# Mutating a minibinder against a peptidase inhibitor family I36 protein

The target is a peptidase inhibitor family I36 protein from Pilimelia terevasa.

Target sequence: MNRVTKMTVGASALLALLAPAVPANAADSALGWDCPEGKSCYYDGHEGTGRFWVAPSCGSFDLGRMNPPQNDKLNSVRNRGSGKVHLYNWIGSWDHVANFYPDSAGNLPQSVSNIVDRVVIDC

Starting binder: KQYFFFFRSKSANTTLMGKGKEAQMDTAYDKVMAKKAAAGGKMTEDEMYEEMKKEMAEEIKKAQ

In silico complex, binder last:
């Protein structure tokens, strides 16, 4: 009795994998500090890696009210905007822990890494 | 502690100026930016950072 062996040729999967990289963010993520001109950018990793947020405007932003929440994960900032960036931690009141002037970038010191709850950007 | 970050280079460990120094920091920053403009924008970030330290020291002296 001959068994019907179904050979599945996976040729269709080949073409779907040829577009793995829209490298605009991937290349910049590998080098770090990807940030659109005129904006400020917020990263979960050091050295501008793991960008989780680009601020849409000046004003006040509570990272914990985002969906999903993004508070307590900030480790680096790049400010390509014209407004100074102020960072706050909630400790029963707002504790002002850092400022990023226009054209600044850097890693938060370990003492204030992964604690930021609010970002205020000067208009 | 309150950390102040200037320019893109090694700003992660900027000088700790302590709380209550933001006005002096803003003044020093404005002076460095004026120096950059006077130089035709040709100051490197490391040069601007060193100027920032100098100007901040002067602002602290003025407050004494």
């Amino acid at each position: 009795m001959n068994r019907v062996t179904k050979m599945t040729v996976g040729a269709s999967a080949l073409l779907a994998l040829l577009a793995p990289a829209v490298p605009a963010n991937a290349a910049d993520s590998a080098l770090g500090w990807d940030c659109p001109e005129g904006k400020s950018c917020y990263y979960d990793g050091h050295e501008g890696t793991g960008r989780f947020w680009v601020a849409p405007s000046c004003g006040s932003f509570d990272l914990g009210r985002m969906n999903p929440p993004q508070n307590d994960k900030l480790n680096s900032v790049r400010n390509r905007g014209s407004g100074k960036v102020h960072l706050y931690n909630w400790i029963g009141s707002w504790d002002h822990v850092a400022n990023f002037y226009p054209d600044s970038a850097g890693n938060l010191p370990q003492s204030v890494s992964n604690i930021v709850d609010r970002v205020v950007i000067d208009c | 502690k309150q950390y102040f970050f200037f320019f893109r280079s090694k700003s992660a460990n900027t000088t700790l100026m302590g709380k209550g120094k933001e006005a002096q920091m803003d003044t020093a920053y404005d002076k460095v930016m004026a120096k950059k403009a006077a130089a035709g924008g040709k100051m490197t970030e490391d040069e601007m950072y060193e100027e920032m330290k100098k100007e901040m020291a002067e602002e602290i002296k003025k407050a004494q």

All structures and binding outcomes here are computed predictions, with no experimental measurements behind them.

## The binder's first strand and its neighbours

The first variant was R8Q + G18V. Binder Arg8 rested on target Ala105, near the like-charged Arg78, while Gly18 had no steady contact. The pair was predicted to disfavor binding, so the starting design remained the current lead. Gln8 reached the target's Trp33 and Glu47, but the binder shifted and lost a backbone hydrogen bond to Tyr101, which may have outweighed the gains.

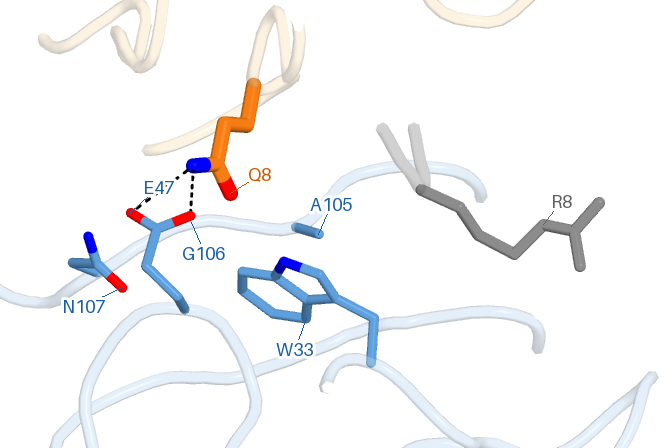
R8Q near target Trp33, Glu47 and Ala105, with the old binder overlaid on the new pose (old side chain gray, new orange, target blue). These views use one predicted model apiece and draw its polar contacts as dashes; only those that persist from model to model count as bonds in the text.

Next came F5W + Y29E. Binder Phe5 made backbone hydrogen bonds to target Asn99 and Tyr101 and lay against Phe100 and residues 106–108; Tyr29 touched target Tyr101 and Pro102. The model suggested that the pair greatly hindered recognition. No reliable complex emerged, perhaps because tryptophan was too bulky or glutamate could not replace an aromatic ring.

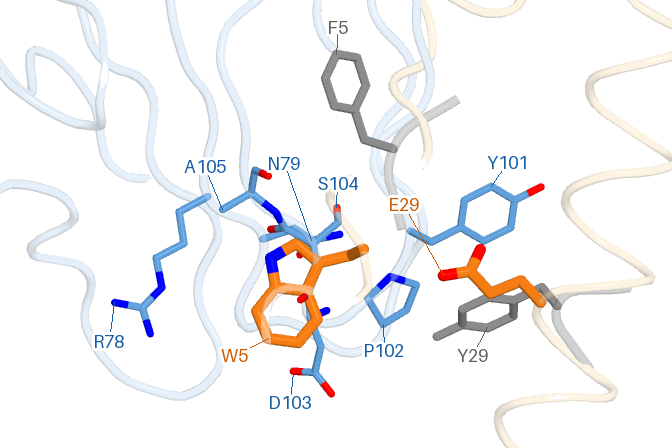
F5W + Y29E laid onto the earlier pose, near target Tyr101, Pro102 and Ala105.

In Y3W + E22D, the first mutation replaced a tyrosine that paired with the target's strand, covered Pro109 and Val112, and hydrogen-bonded to Ser111. The second shortened a glutamate salt-bridged to target Lys84. Together they probably impaired binding severely. The pose was uncertain, though tryptophan's larger ring and missing hydroxyl offer one explanation.

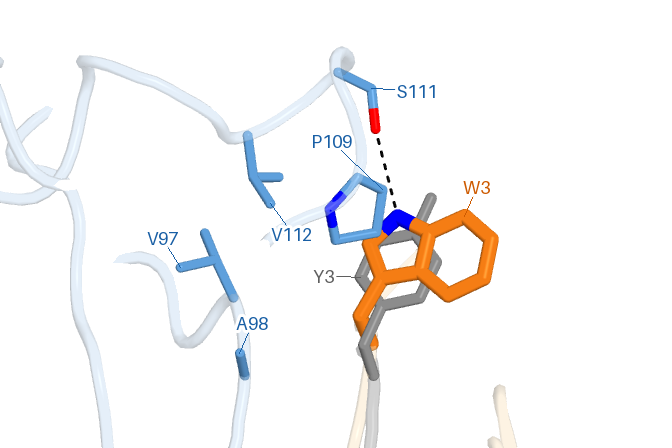
Y3W beside target Pro109, Ser111 and Val112.

K1E + R8Q changed binder Lys1, which only grazed target His96 and Val97, and again removed Arg8 from beside Ala105. Placed in the current lead, the pair seemed highly unfavorable to binding. The model could not place this binder confidently, and the modest original contacts do not explain why.

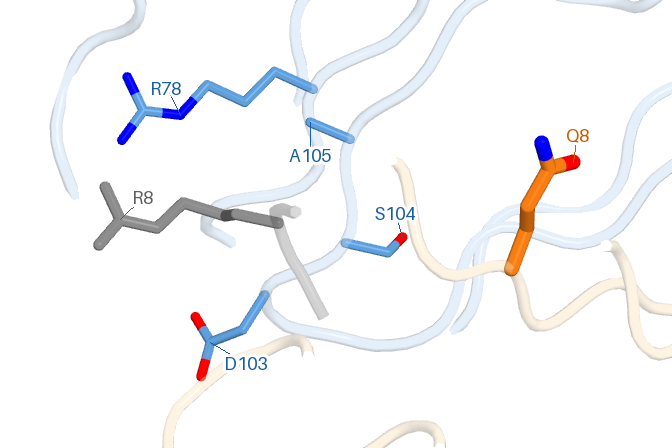
R8Q laid onto the earlier pose, near target Arg78 and Ala105.

## Around target Tyr101 and Lys84

F4T + M25E replaced two binder residues that leaned on target Tyr101, with Phe4 also touching Asn99. The variant was predicted to bind far less strongly than the current lead. It had no dependable pose, plausibly because two polar replacements stripped away the ring's hydrophobic cover.

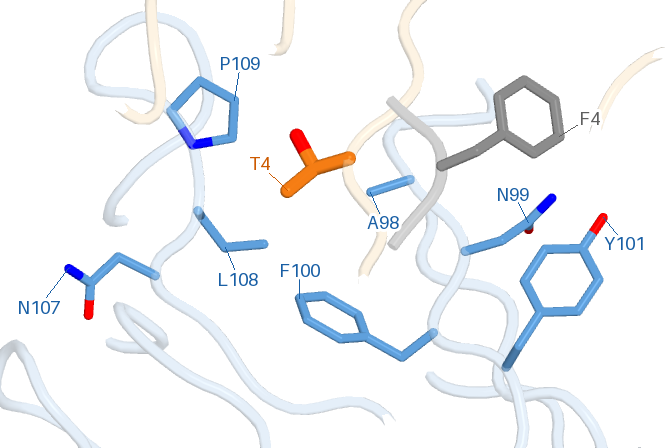
F4T near target Asn99 and Tyr101.

E22D + M25V shortened the binder's contacts with target Lys84 and Tyr101, respectively. In the model, this disfavored binding. Val25 still reached Tyr101, but Asp22 lost the salt bridge, and the binder slid, giving up a backbone bond to target Val97. That disturbed strand pairing may have been the cost.

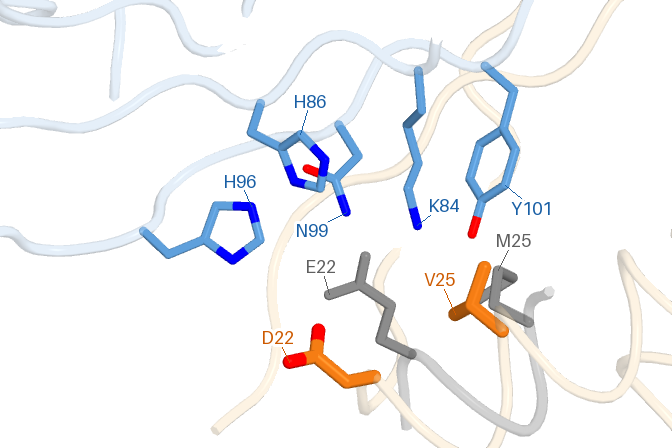
E22D + M25V near target Lys84 and Tyr101.

## The binder's loop and second helix

K21N + M56I altered a loop residue and a second-helix residue, neither in steady contact with the target. The model suggested greatly enhanced recognition, and both mutations were carried forward in a new lead.

Neither new side chain made steady contact either. Elsewhere, binder Gln2 and Tyr3 gained hydrogen bonds to target Asn99, Phe7 met Asp103, and Arg8 left target Arg78 and paired with Glu47, although Lys19 lost its salt bridge to Asp95. An indirect effect on the binder's fold seems plausible, but neither mutation can be credited alone.

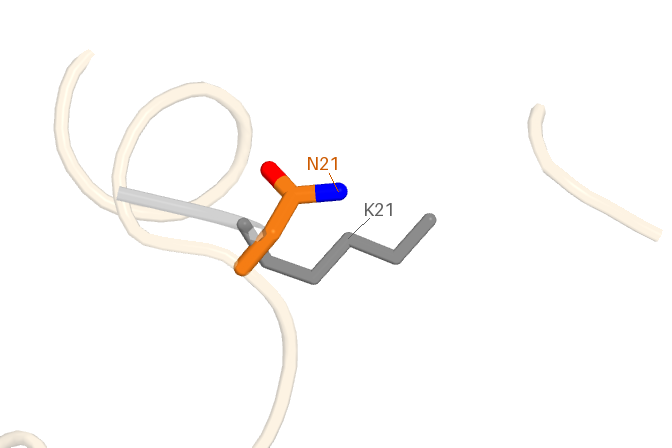
K21N, with no target residue close enough to be drawn.

## Strand pairing and the flanking salt bridges

F5D + R8Y replaced the binder's ring beside target Phe100 and its arginine paired with Glu47. This probably impaired binding greatly. The pose shifted: Asp5 hydrogen-bonded to target Asn99 but lost the backbone pairing, and Tyr8 merely brushed Asp103 and Ser104. A charge on a hydrophobic patch and a lost salt bridge could both have contributed.

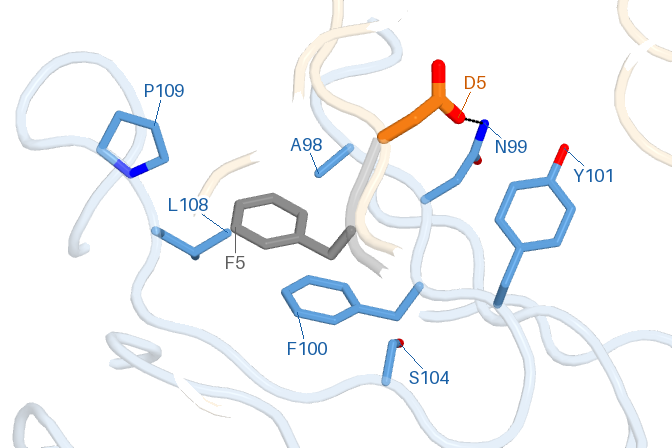
F5D near target Asn99, Phe100 and Tyr101.

F6V + E22R changed binder Phe6, which lay against target Tyr101, and Glu22, a partner of Lys84. The combination appeared very unfavorable to binding in the model. Val6 still touched Tyr101, presumably covering less of it, while Arg22 put a positive charge beside the target's lysine, where repulsion would be expected.

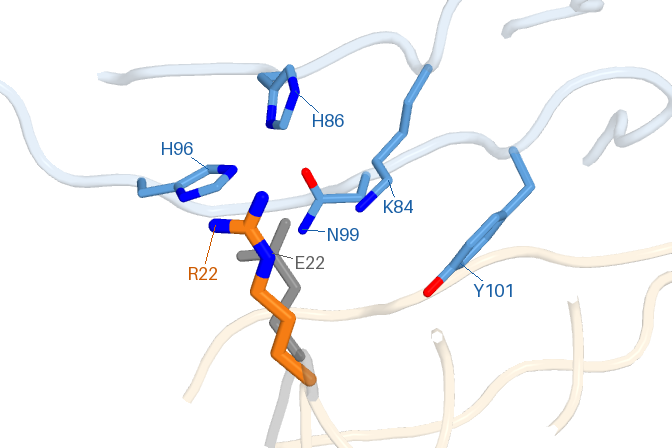
E22R near target Lys84, His86 and Tyr101.

R8D + D26K reversed two binder charges. Arg8 had paired with target Glu47, and Asp26 with Lys84 while also hydrogen-bonding to Tyr101. Predicted binding was much weaker than for the current lead. No trustworthy pose was found; both attractions had likely become repulsions.

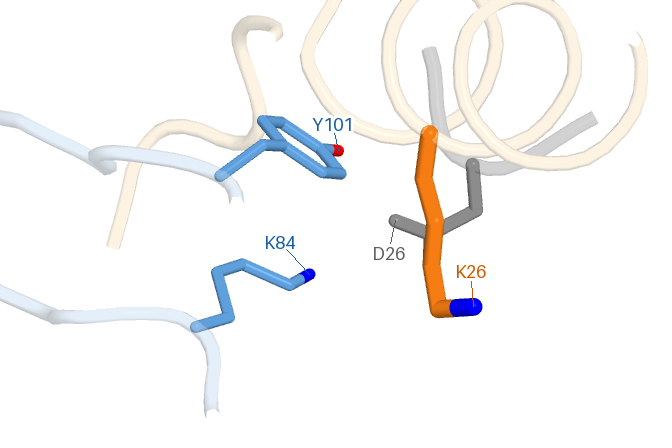
D26K laid onto the earlier pose, beside target Lys84 and Tyr101.

F5I + G18V revisited binder Phe5, which spanned target Phe100 and residues 106–109, and the non-contacting Gly18. The pair was predicted to favor binding, and both mutations joined the current lead.

Ile5 kept the backbone bonds to target Asn99 and Tyr101 but packed only against Phe100, while binder Lys36 gained a salt bridge to Asp103. Isoleucine and valine both suit β-strands and may have steadied the binder's sheet. Their contributions cannot be separated, and G18V had earlier been part of a variant with weaker predicted binding.

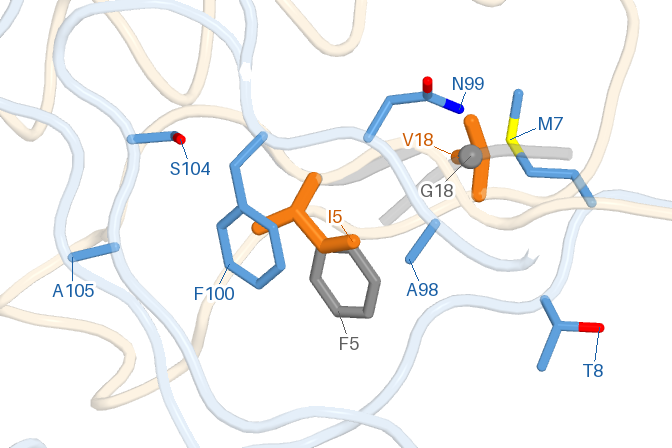
F5I + G18V near target Asn99, Phe100 and Ala105, with the old binder overlaid on the new pose.

## The target surface from Tyr101 to Gly106

T15V + M25F changed binder Thr15, which touched target Ala105 and Gly106 and hydrogen-bonded to the Ala105 backbone, and Met25, which lay on Tyr101. The model suggested sharply hindered recognition. Both replacements barely reached their partners, and binder Tyr29 lost its hydrogen bond to Pro102. Valine lacks threonine's hydroxyl, and a rigid phenylalanine may fit less readily than methionine.

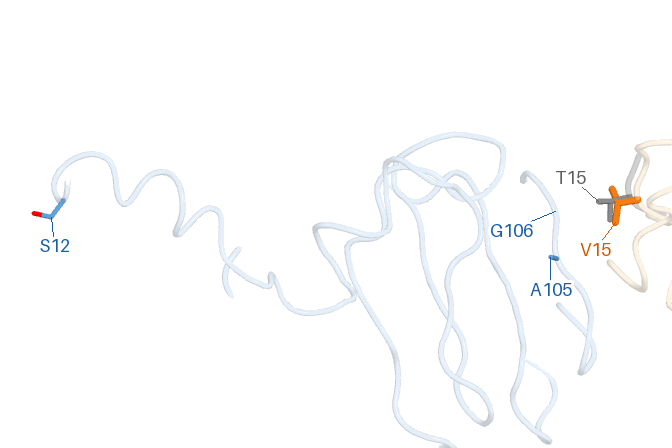
T15V beside target Ala105 and Gly106.

F6H + E22I again changed the binder's ring on target Tyr101 and its glutamate beside Lys84. Binding was probably much impaired. With no credible pose, the cause is uncertain, though a more polar ring and a greasy residue beside a lysine are both candidates.

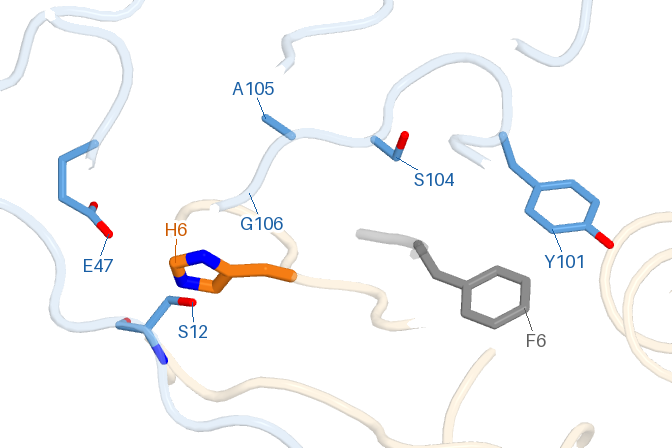
F6H laid onto the earlier pose, near target Tyr101 and Ser104.

Y29F + Q64L removed the binder hydroxyl that bonded to target Pro102's backbone and changed the non-contacting last residue. The pair seemed inconsequential for predicted binding and was not kept. Phe29 still lay against target Tyr101 and Pro102, suggesting that the ring mattered more than its hydroxyl.

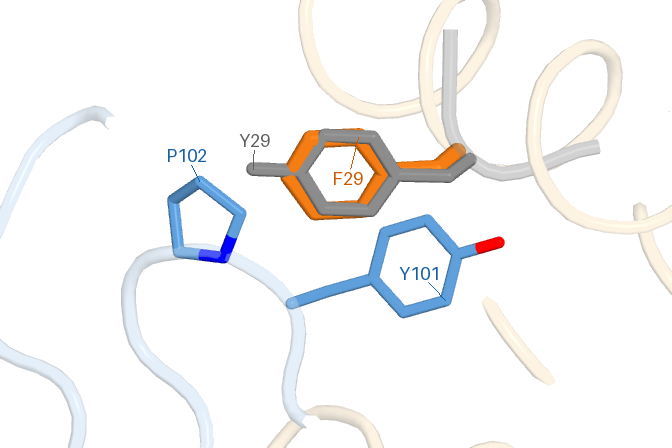
Y29F against target Tyr101 and Pro102.

E22Q + I60F neutralized the glutamate paired with target Lys84 and changed a second-helix residue without steady target contact. The variant was predicted to bind about as strongly as the current lead, which stayed in place. Gln22 only skimmed the target, so this salt bridge looked dispensable, perhaps because binder Asp26 also engaged Lys84.

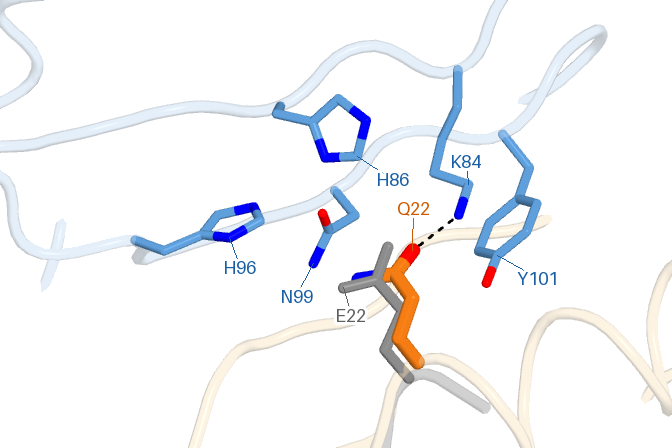
E22Q near target Lys84, His86 and Asn99.

F6L + N21T replaced binder Phe6, on target Tyr101, and the non-contacting loop residue Asn21. This strongly disfavored predicted binding. Leu6 still touched Tyr101, and binder Asp26 added packing there, so the contacts do not explain the drop. Either the aromatic ring or the loop's shape may have mattered.

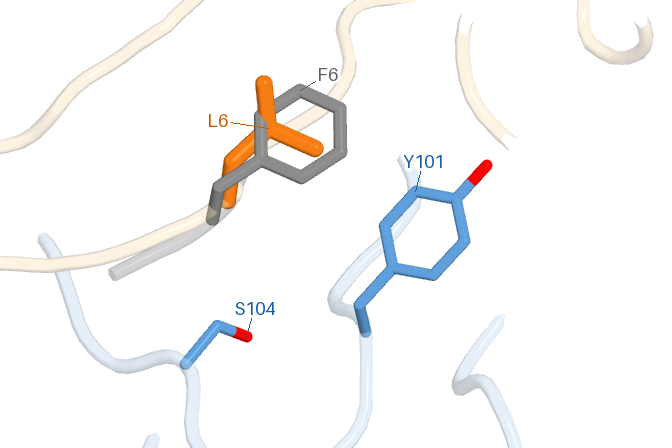
F6L near target Tyr101 and Ser104.

F6H + K36V changed the same phenylalanine on target Tyr101, along with the binder lysine paired with Asp103. The model suggested hindered recognition. The binder shifted, His6 moved to target Phe100 and the Asn107 backbone, and Val36 made no steady contact. Losing both original interactions likely outweighed the new ones.

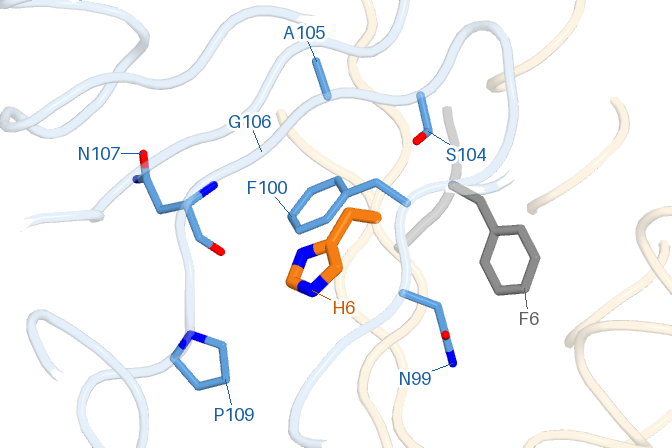
F6H near target Phe100 and Asn107.

## What this target wants

The best design overall carried F5I + G18V + K21N + M56I. It had a confidently modelled interface and was predicted to bind far better than the start.

Final binder: KQYFIFFRSKSANTTLMVKGNEAQMDTAYDKVMAKKAAAGGKMTEDEMYEEMKKEIAEEIKKAQ

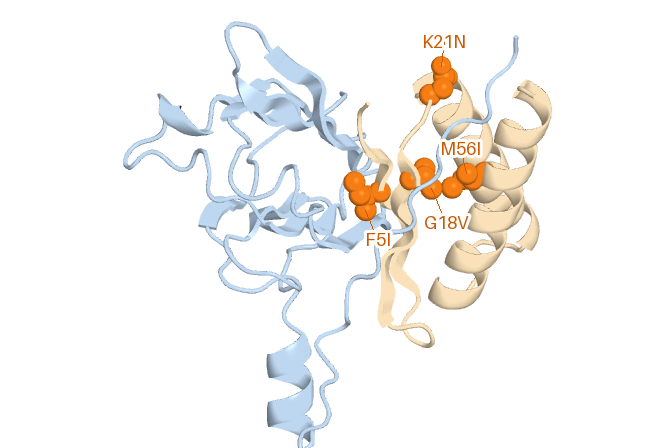
The final complex, with the target pale blue, the binder pale orange and side chains that differ from the start as orange spheres.

Because mutations came in pairs, preferences at single positions remain inferences. The predictions favor a binder strand whose residues 3 and 5 pair with the target's backbone at Val97, Asn99 and Tyr101. Tyrosine suits position 3, against target Pro109, Ser111 and Val112. Position 5 suits a hydrophobic residue such as isoleucine beside Phe100, rather than tryptophan or aspartate.

Around target Tyr101, they favor hydrophobic cover from binder Phe4, Phe6, Met25 and an aromatic ring at 29, with or without its hydroxyl. Every variant that replaced Phe4, Phe6 or Met25 fared worse.

At the edges, they favor binder Arg8 facing target Glu47, Asp26 facing Lys84, Lys36 facing Asp103, and Thr15 bonding to the Ala105 backbone. Position 22 accepts glutamate or glutamine. Away from the contacts, Val18, Asn21 and Ile56 are worth keeping as parts of the favorable pairs. The predictions argue against placing like charges opposite Lys84 or Glu47, thinning the cover on Tyr101, or disturbing the strand pairing.